# An antibody Fv against the helical face of a RelE/ParE family toxin

The binder, an antibody Fv, covered a mostly helical surface of a type II toxin-antitoxin system RelE/ParE family toxin. Arginines and acidic residues lined this surface, next to a patch of leucine and isoleucine side chains.

Target sequence: MFNVITHPAALNELIELPDNLRGRMARLIERLEQEGNKMKMPHSRVIGGGLFELRVGDKNIARTLYAYATGNEIYLLHAFVKKTQKTPTKAIEIARMRLKEMK

Starting design: VH: QITLKESGPTLVKPTQTLTLTCTFSGFSLATSNGSTSWIRQPPGKALEWLASIGLLDIKFYNPSLKSRLTVTKDTSKNQVVLTMTNMDPVDTATYYCARTVPISGDYWGQGTLVTVSS VL: DIQMTQSPSSLSTSVGDRVTITCRASQDINKDLAWYQQKPGKAPKLLIYDADKLQSGVASRFSGSGSGTDFTFTISSLQPEDVATYFCQQDYDSRDTFGQGTKLEIK

Here is the predicted structure of the unmutated complex.
């Protein structure tokens, strides 16, 4: 069992997701809290540099970038909608900046 | 051992507001983002999902009933509360709270029958 | 919103028979589907989760299959104690929508 801690800006991004994507992402975050590092593709992907990505559905339209902290803590850093499979460099930069703010 | 218990009135008059409380034991709402759902079942009829409250108090409502429903969480009392306005005799049902987590188990309250009549 | 359409609405068959109940989602829900058994006066009991995984303590004659939009629940050999109403439920989007239910009876 992990403790999920959400950056304030990421919380706003989660709340503002379109209704169907928000519901699917919220369910996946609940699974992350239970499974943690046992969560694998297709639900979670390693980004690198300590970052991971939750992935919603077959089309991967919504993403949440997260990282593990000391103990059993998980930081949720950035939620966004994208049109492609590749995570935008800008999204990764935002997530890393927010991770520094939470540490 | 995790248990859920529904509480509230068993008889409500038409137009009144129903307030039901789900109380958790053996599980802390303050330290977990687990989802709690309210489901009802009219006598002899299908289960109908009403509302859920989960991660960071993000709320989801049955679209056909959304204008009548409010779900809230009170972590200090370890409770989830459902409010349903403008009750009508067709809302007579057994009301359940539930937390279903595939790996952690399947937890339902015993249900409370709410009758709406004059 | 995701709609769950279950069929048949009722079924009457004999002890020992194979029972098949289907559930169709209005959109792709991956394998995020559960099957519940409900006996009169009781809360529903989870039998199958993630479309095809048997819940702990549930008899092996119960099984599930499917992915995407089409799902099947099977009782391999019907027993007298299996008389109940069966529901499918999606948990894909935190909106725990149920199918209409299937009443299962013995002839």
């Amino acid at each position: 069992m992990f403790n999920v801690i959400t950056h304030p800006a990421a919380l706003n991004e989660l709340i503002e997701l379109p209704d169907n994507l928000r519901g699917r992402m919220a369910r996946l975050i609940e699974r992350l809290e239970q499974e943690g590092n046992k969560m694998k593709m297709p639900h979670s992907r390693v980004i690198g540099g300590g970052l991971f990505e939750l992935r919603v559905g077959d089309k991967n339209i919504a993403r949440t970038l997260y990282a593990y902290a000391t103990g059993n803590e998980i930081y949720l850093l950035h939620a966004f909608v994208k049109k492609t499979q590749k995570t935008p460099t800008k999204a990764i930069e935002i997530a890393r900046m927010r991770l520094k703010e939470m540490k | 051992q995790i248990t859920l218990k529904e509480s509230g009135p068993t008889l409500v008059k038409p137009t009144q507001t129903l307030t039901l409380t789900c109380t958790f034991s053996g599980f802390s709402l303050a330290t977990s983002n687990g989802s709690t759902s309210w489901i009802r079942q009219p006598p002899g009829k299908a289960l109908e999902w009403l509302a859920s409250i989960g991660l960071l108090d993000i709320k989801f409502y049955n679209p056909s009933l959304k204008s009548r429903l409010t779900v809230t969480k009170d972590t200090s009392k370890n409770q989830v509360v459902l409010t349903m306005t403008n009750m009508d005799p067709v809302d007579t049902a057994t009301y359940y709270c539930a937390r279903t987590v595939p790996i952690s188990g399947d937890y339902w309250g015993q249900g409370t029958l709410v009758t709406v009549s004059s | 919103d995701i709609q769950m359409t279950q069929s048949p609405s009722s079924l009457s068959t004999s002890v020992g028979d194979r029972v098949t109940i289907t559930c169709r989602a209005s959109q792709d829900i991956n394998k995020d589907l559960a099957w519940y058994q409900q006996k009169p006066g009781k809360a529903p009991k989870l039998l199958i989760y993630d479309a095809d995984k048997l819940q702990s303590g549930v008899a092996s004659r119960f099984s599930g299959s499917g992915s995407g939009t089409d799902f099947t629940f099977t009782i391999s050999s019907l027993q007298p104690e299996d008389v109940a109403t069966y529901f499918c439920q999606q948990d894909y989007d935190s909106r725990d929508t149920f199918g209409q239910g299937t009443k299962l009876e013995i002839k």

All structures and mutational effects came from computation, and none was measured in an experiment. Binder residues are marked VH or VL and numbered sequentially along each chain, while unmarked residues belong to the target. Each variant was made from, and compared with, the best design so far, called the template.

## CDR-H1, CDR-H3 and CDR-L3 along the helix

VH S35→T with VH S104→M had a negative predicted effect. In the template, VH S35 only grazed E30, and VH S104 hydrogen-bonded to Q34. A methionine side chain would be a poor replacement in that bond, but the variant could not be placed reliably, so the cause stayed uncertain.

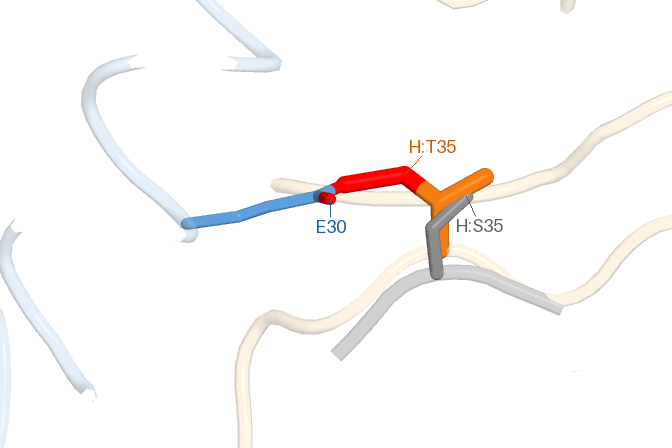
VH S35→T beside target E30, with the old side chain in gray, the new one in orange and the target in blue. In every panel, a dashed line is a polar contact in that particular model; only those that persist from model to model count as bonds in the text.

VL S94→D was expected to reduce affinity. The serine lay against G23 and hydrogen-bonded to the backbone of G23 and R27. No dependable model of the new complex emerged. Aspartate adds a charge and lacks the hydroxyl donor, which may have suited this close approach to the backbone poorly.

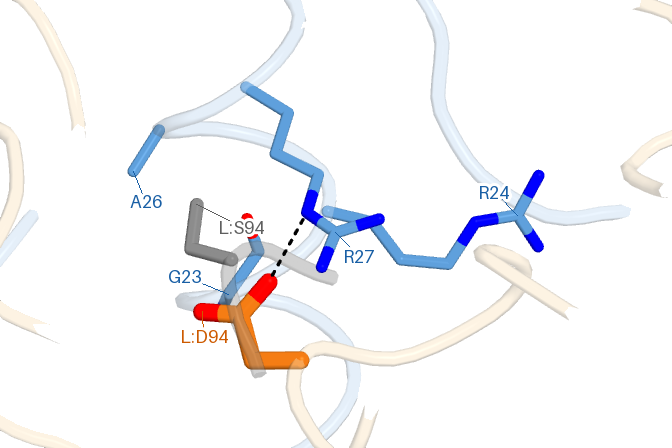
VL S94→D with target G23, R24, A26 and R27.

The pair VH S35→D and VH S104→G was computed to be unfavorable. Glycine removed the side chain that had bonded to Q34, while aspartate would have put a negative charge near E30. Either could have been costly, although the variant's position on the target was too uncertain to tell.

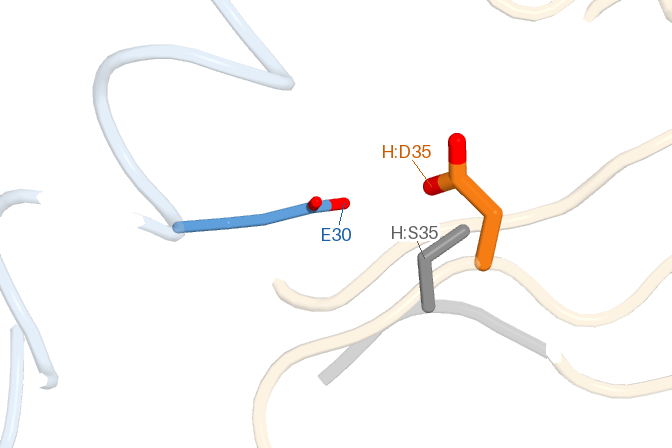
VH S35→D near target E30.

For VL D93→M, the predicted effect was negative. The aspartate had rested against R24, so methionine may have given up a useful attraction to that arginine. Without a trustworthy structure for the variant, this remained an inference. The starting design was still the template.

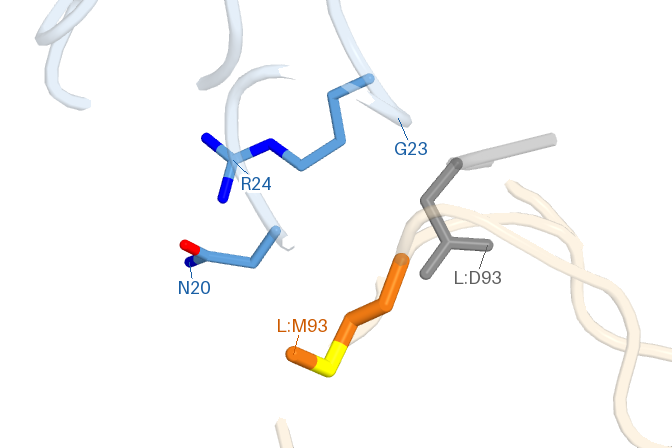
VL D93→M, superimposed on the template's pose, with target N20, G23 and R24.

## CDR-H2 and the nonpolar patch

VH I58→L was expected to enhance affinity, and the variant became the template. Isoleucine had leaned on R22, whereas leucine reached I15 and A26. The neighboring VH K59 also gained a backbone hydrogen bond to R22. Moving the branch one carbon outward apparently let a side chain of the same size find nonpolar partners.

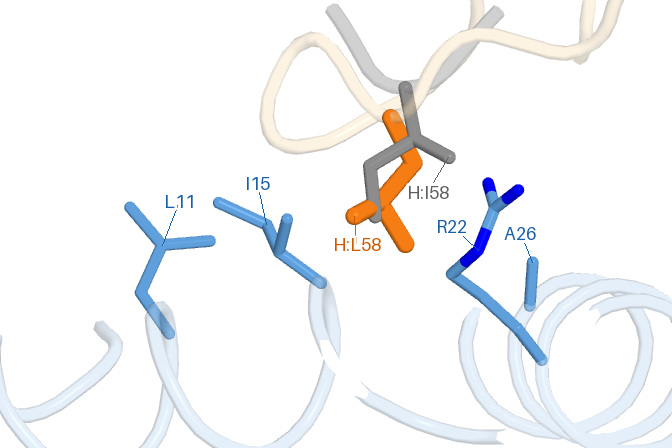
VH I58→L among target L11, I15, R22 and A26.

VH L55→I was computed to be favorable and was carried forward. Leucine had touched only I29, while isoleucine settled against A26, I29, E30 and E33, along successive turns of the helix. This was the reverse of the preceding exchange, suggesting that local shape mattered more than hydrophobicity alone.

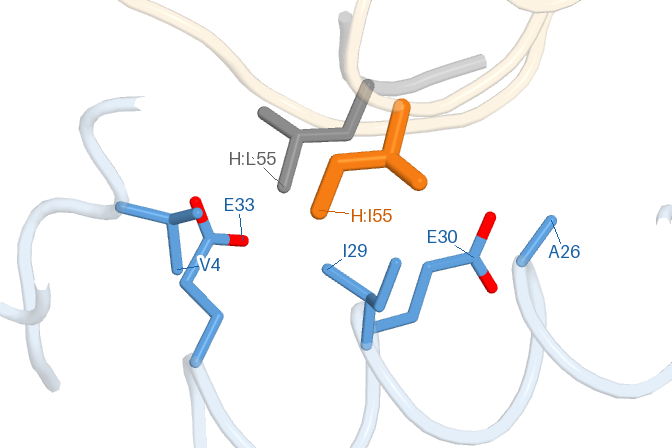
VH L55→I with target V4, A26, I29, E30 and E33.

Together, VH L56→F and VL S94→D had a strongly negative predicted effect. Where the leucine had met L11, phenylalanine spread over T6, L11, L14, I29 and L76. The aspartate traded serine's hold on G23 for a salt bridge to R27, but also came close to the like-charged E30, and VH K66 lost its salt bridge to D19. Having been unfavorable alone, the aspartate was a likely contributor, and the ring's own effect could not be separated.

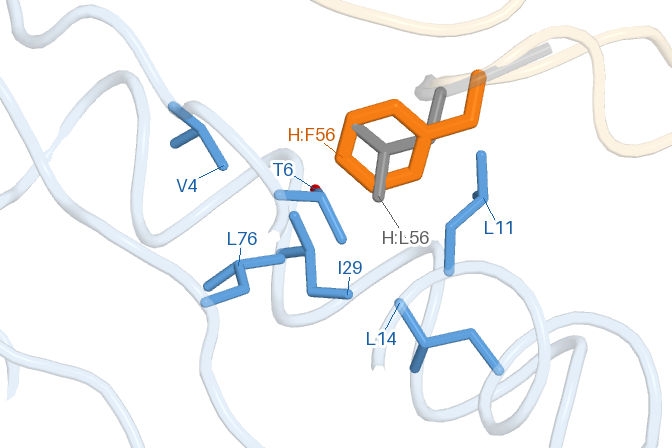
VH L56→F with target V4, T6, L11, L14, I29 and L76.

## The helix from R22 to Q34

VH I55→T with VL D91→L left predicted affinity about the same, and the template was retained. Threonine kept contact with I29 and E30, lost A26 and hydrogen-bonded to E33. Leucine gave up the salt bridge to R27 but preserved the backbone hydrogen bond. Elsewhere, VH S35 bonded to R27 and VL D32 paired with R31, while VH K66 parted from D19. Gains and losses may have canceled.

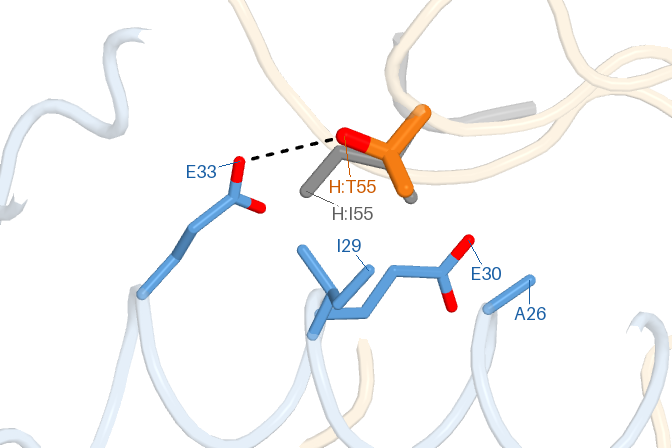
VH I55→T beside target A26, I29, E30 and E33.

VL D93→T was computed to be unfavorable. Aspartate had lain against R24, but threonine only brushed G23 and R24. Packing was also lost between VL S94 and G23 and between VH P102 and Q34. New salt bridges from VL D32 to R31 and VL R95 to D19 apparently did not make up for the looser fit.

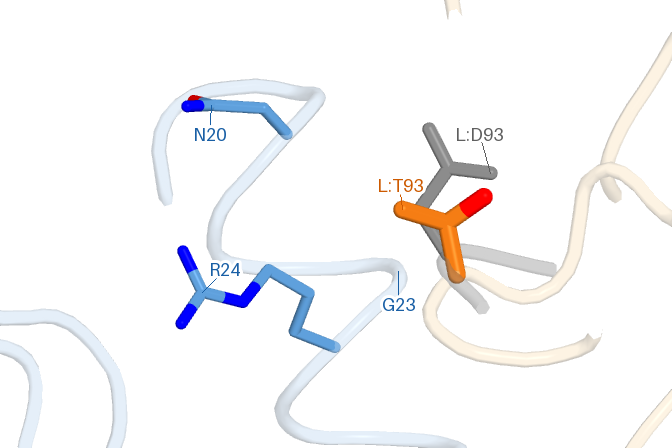
VL D93→T near target N20, G23 and R24.

Combining VH L58→Y with VH P102→N was expected to reduce affinity sharply. Leucine had contacted I15; tyrosine pressed against L14, I15, R22 and A26 and hydrogen-bonded to the backbone of L14 and I15. Asparagine replaced proline's packing against Q34 with hydrogen bonds to R27 and Q34. These richer contacts did not explain the result, though crowding by the ring or loss of proline's rigidity were possible costs.

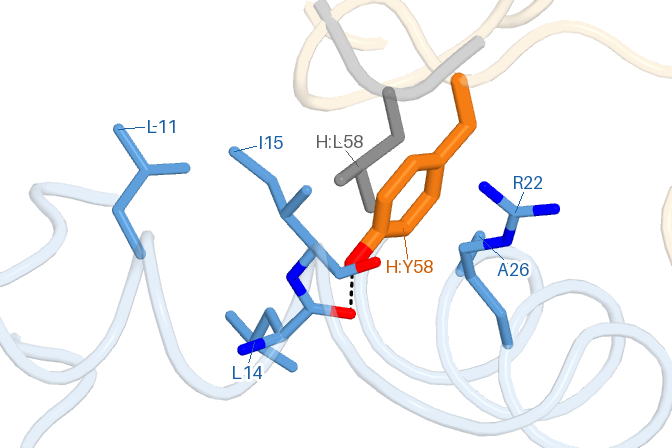
VH L58→Y with target L11, L14, I15, R22 and A26.

For VH N33→H with VH I55→K, the predicted effect was neutral, and neither mutation was kept. Histidine preserved asparagine's hydrogen bond and packing with E33 and also reached M1. Lysine exchanged isoleucine's broad contact along the helix for a salt bridge to E33 and a hydrogen bond to N3. These polar contacts, along with a new VL D32 salt bridge to R31, may have offset the lost packing.

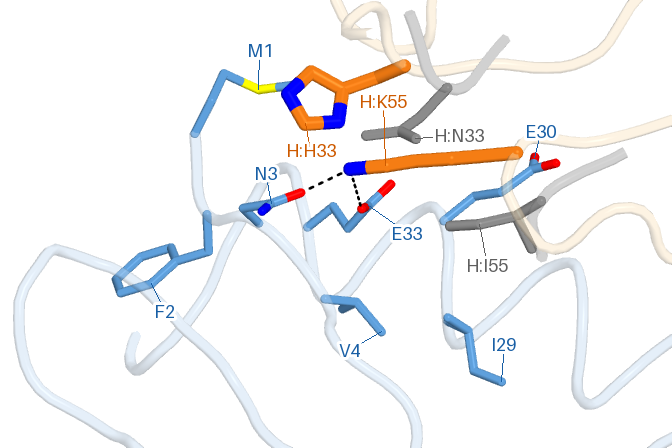
VH I55→K and VH N33→H with target M1, F2, N3, V4, I29, E30 and E33.

## The arginines and their neighbors

VL N30→Y with VL D91→R had a positive predicted effect, and both entered the template. The asparagine had made no lasting contact, whereas tyrosine reached P42 and H43 in a target loop. Arginine lost aspartate's salt bridge and backbone hydrogen bond to R27, barely reaching that residue in this model. Meanwhile, VL D50 paired with R31, and VH P102 and VH I103 met R31 and E35, respectively. The added aromatic contact was a plausible source of the gain, but neither mutation was tested alone.

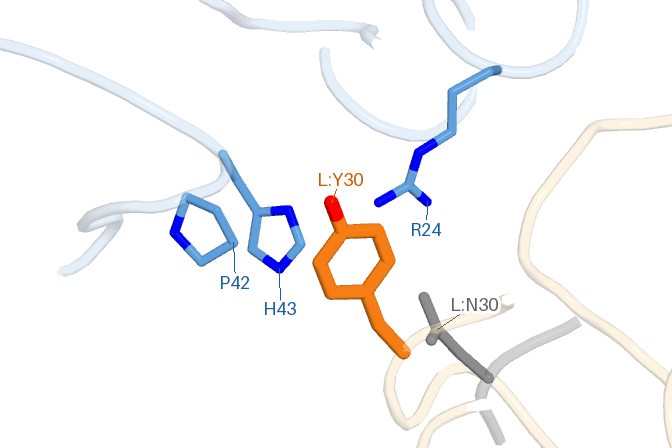
VL N30→Y with target R24, P42 and H43.

VH L58→Q and VH F60→D were together computed to be highly unfavorable. Glutamine hydrogen-bonded to R22 and touched G23 but abandoned I15. Phenylalanine had covered R22, G23 and A26, while aspartate found no stable partner, and the VH K59 backbone bond to R22 disappeared. Glycine and alanine leave a flat spot on a helix that suits a ring, so the loss of nonpolar cover here and at I15 probably mattered.

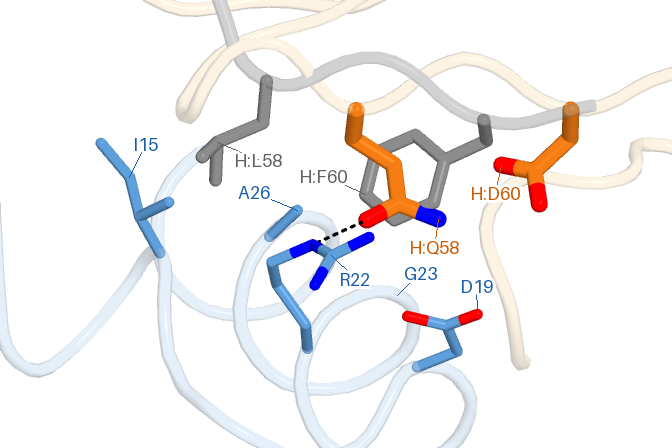
VH L58→Q and VH F60→D with target I15, D19, R22, G23 and A26.

VH G54→A with VL D96→Q was expected to enhance affinity, and this variant became the template. Glycine had just reached E30, and alanine lightly touched A26 as well. Glutamine gave up a salt bridge to R27. The direct contacts thus explained little, but VH I55 gained a backbone hydrogen bond to E30, VH P102 returned to Q34 and VL S94 to G23. The pair may have helped by letting the surrounding loops settle.

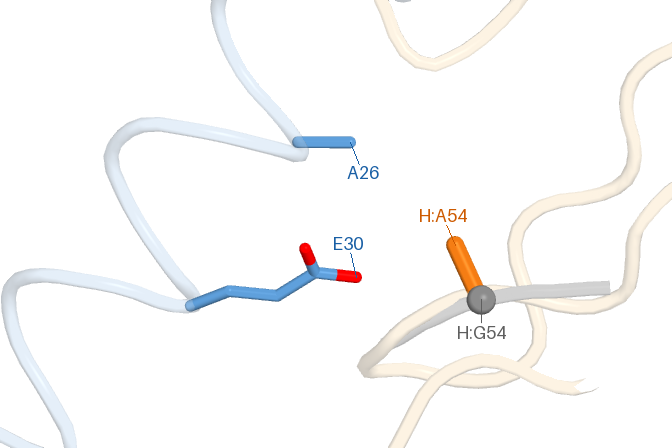
VH G54→A near target A26 and E30.

VL S94→L made no appreciable difference to predicted affinity and was not adopted. The bond between the binder's backbone and that of G23 survived, while serine's side-chain hydrogen bond gave way to wider packing over G23, A26 and R27. The hydroxyl therefore seemed replaceable, pointing to charge as the likelier problem with aspartate here.

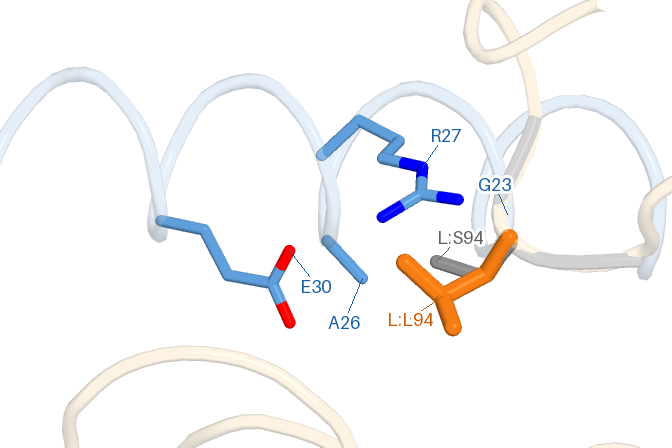
VL S94→L with target G23, A26, R27 and E30.

## The surface under CDR-H1 and CDR-H2

With VH N33→Y and VH I55→K, the predicted effect was negative. Tyrosine touched M1, F2, E33 and Q34 and bonded to the F2 backbone, but lost asparagine's hydrogen bond to E33. Lysine formed a salt bridge with E33 while leaving A26, I29 and E30. The same lysine had been part of a neutral pair, so the difference could have come from the tyrosine or from the changed template.

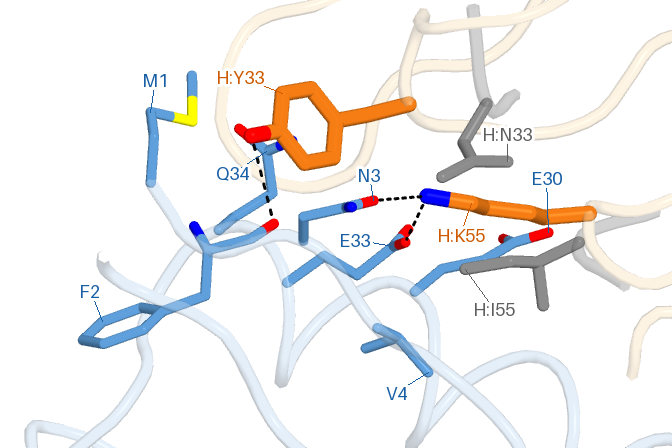
VH I55→K and VH N33→Y with target M1, F2, N3, V4, E30, E33 and Q34.

VH L58→Y with VL D93→N was computed to be strongly unfavorable. Asparagine touched G23, as aspartate had. Tyrosine left I15 for L14, R22 and A26 and bonded to the L14 backbone, while VH K59 lost its bond to R22, VH I55 its contact with E33 and VL S94 its packing against G23. Both variants carrying this tyrosine fell far behind, suggesting that the ring disturbed CDR-H2, although it was never isolated.

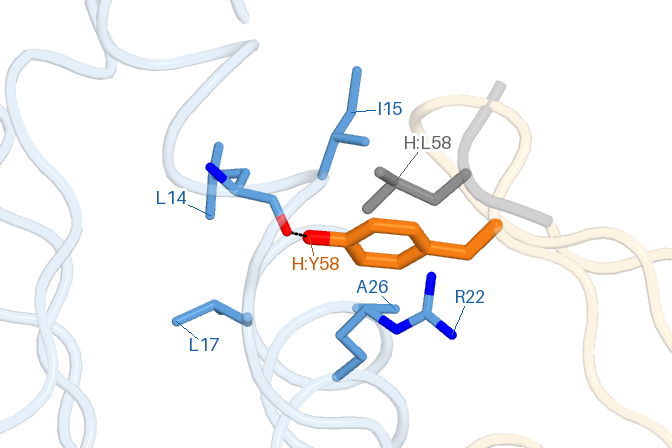
VH L58→Y with target L14, I15, L17, R22 and A26.

VH S35→A was expected to leave affinity essentially unchanged, so the template stood. Serine had only skimmed R27 and E30, and alanine still skimmed E30. The hydroxyl appeared to contribute little.

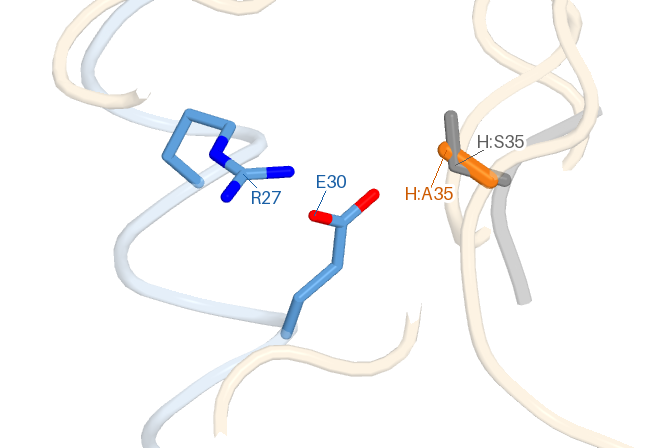
VH S35→A near target R27 and E30.

## The interface as a whole

The best design overall carried VH G54→A, VH L55→I, VH I58→L, VL N30→Y, VL D91→R and VL D96→Q. It was computed to be far more favorable than the start, and its interface was modelled with confidence.

Final design: VH: QITLKESGPTLVKPTQTLTLTCTFSGFSLATSNGSTSWIRQPPGKALEWLASIAILDLKFYNPSLKSRLTVTKDTSKNQVVLTMTNMDPVDTATYYCARTVPISGDYWGQGTLVTVSS VL: DIQMTQSPSSLSTSVGDRVTITCRASQDIYKDLAWYQQKPGKAPKLLIYDADKLQSGVASRFSGSGSGTDFTFTISSLQPEDVATYFCQQRYDSRQTFGQGTKLEIK

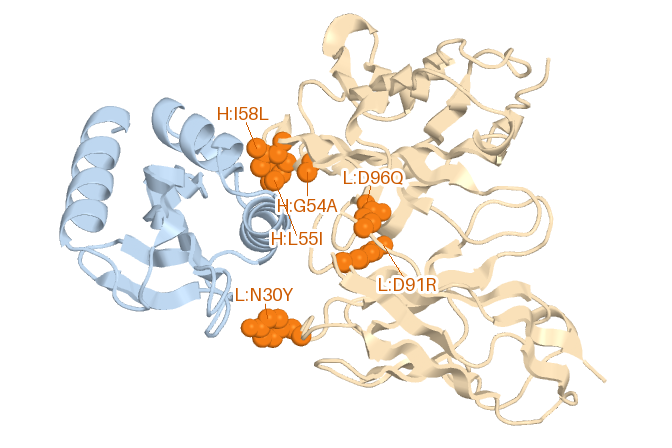
The final complex, with the target in pale blue, the binder in pale orange and side chains that differ from the start as orange spheres.

On the heavy chain, the predictions favored a closely fitted, nonpolar CDR-H2: VH I55 along A26, I29, E30 and E33, VH L56 on I29, VH L58 on I15, and the VH F60 ring over R22, G23 and A26. Isoleucine at VH 55 and leucine at VH 58 had the clearest support, since each helped on its own. Hydrogen bonds from VH N33 to E33 and from the VH K59 backbone to R22 flanked this core.

On the light chain, the favored design placed an aromatic VL Y30 against P42 and H43, and acidic VL D32 and VL D50 against R31, with VL D32 also pairing with R24. CDR-L3 held G23, R24 and R27 largely through backbone hydrogen bonds. Aspartate was preferred to methionine or threonine at VL 93, and either serine or leucine served at VL 94. Salt bridges to R27 appeared dispensable.

The predictions argued against aspartate at VL 94 and, on the evidence of paired mutations, against tyrosine at VH 58 or polar replacements at VH 58 and VH 60 together. Overall, they favored side chains that fitted the helix and left the neighboring loops seated over those that simply reached more of the target.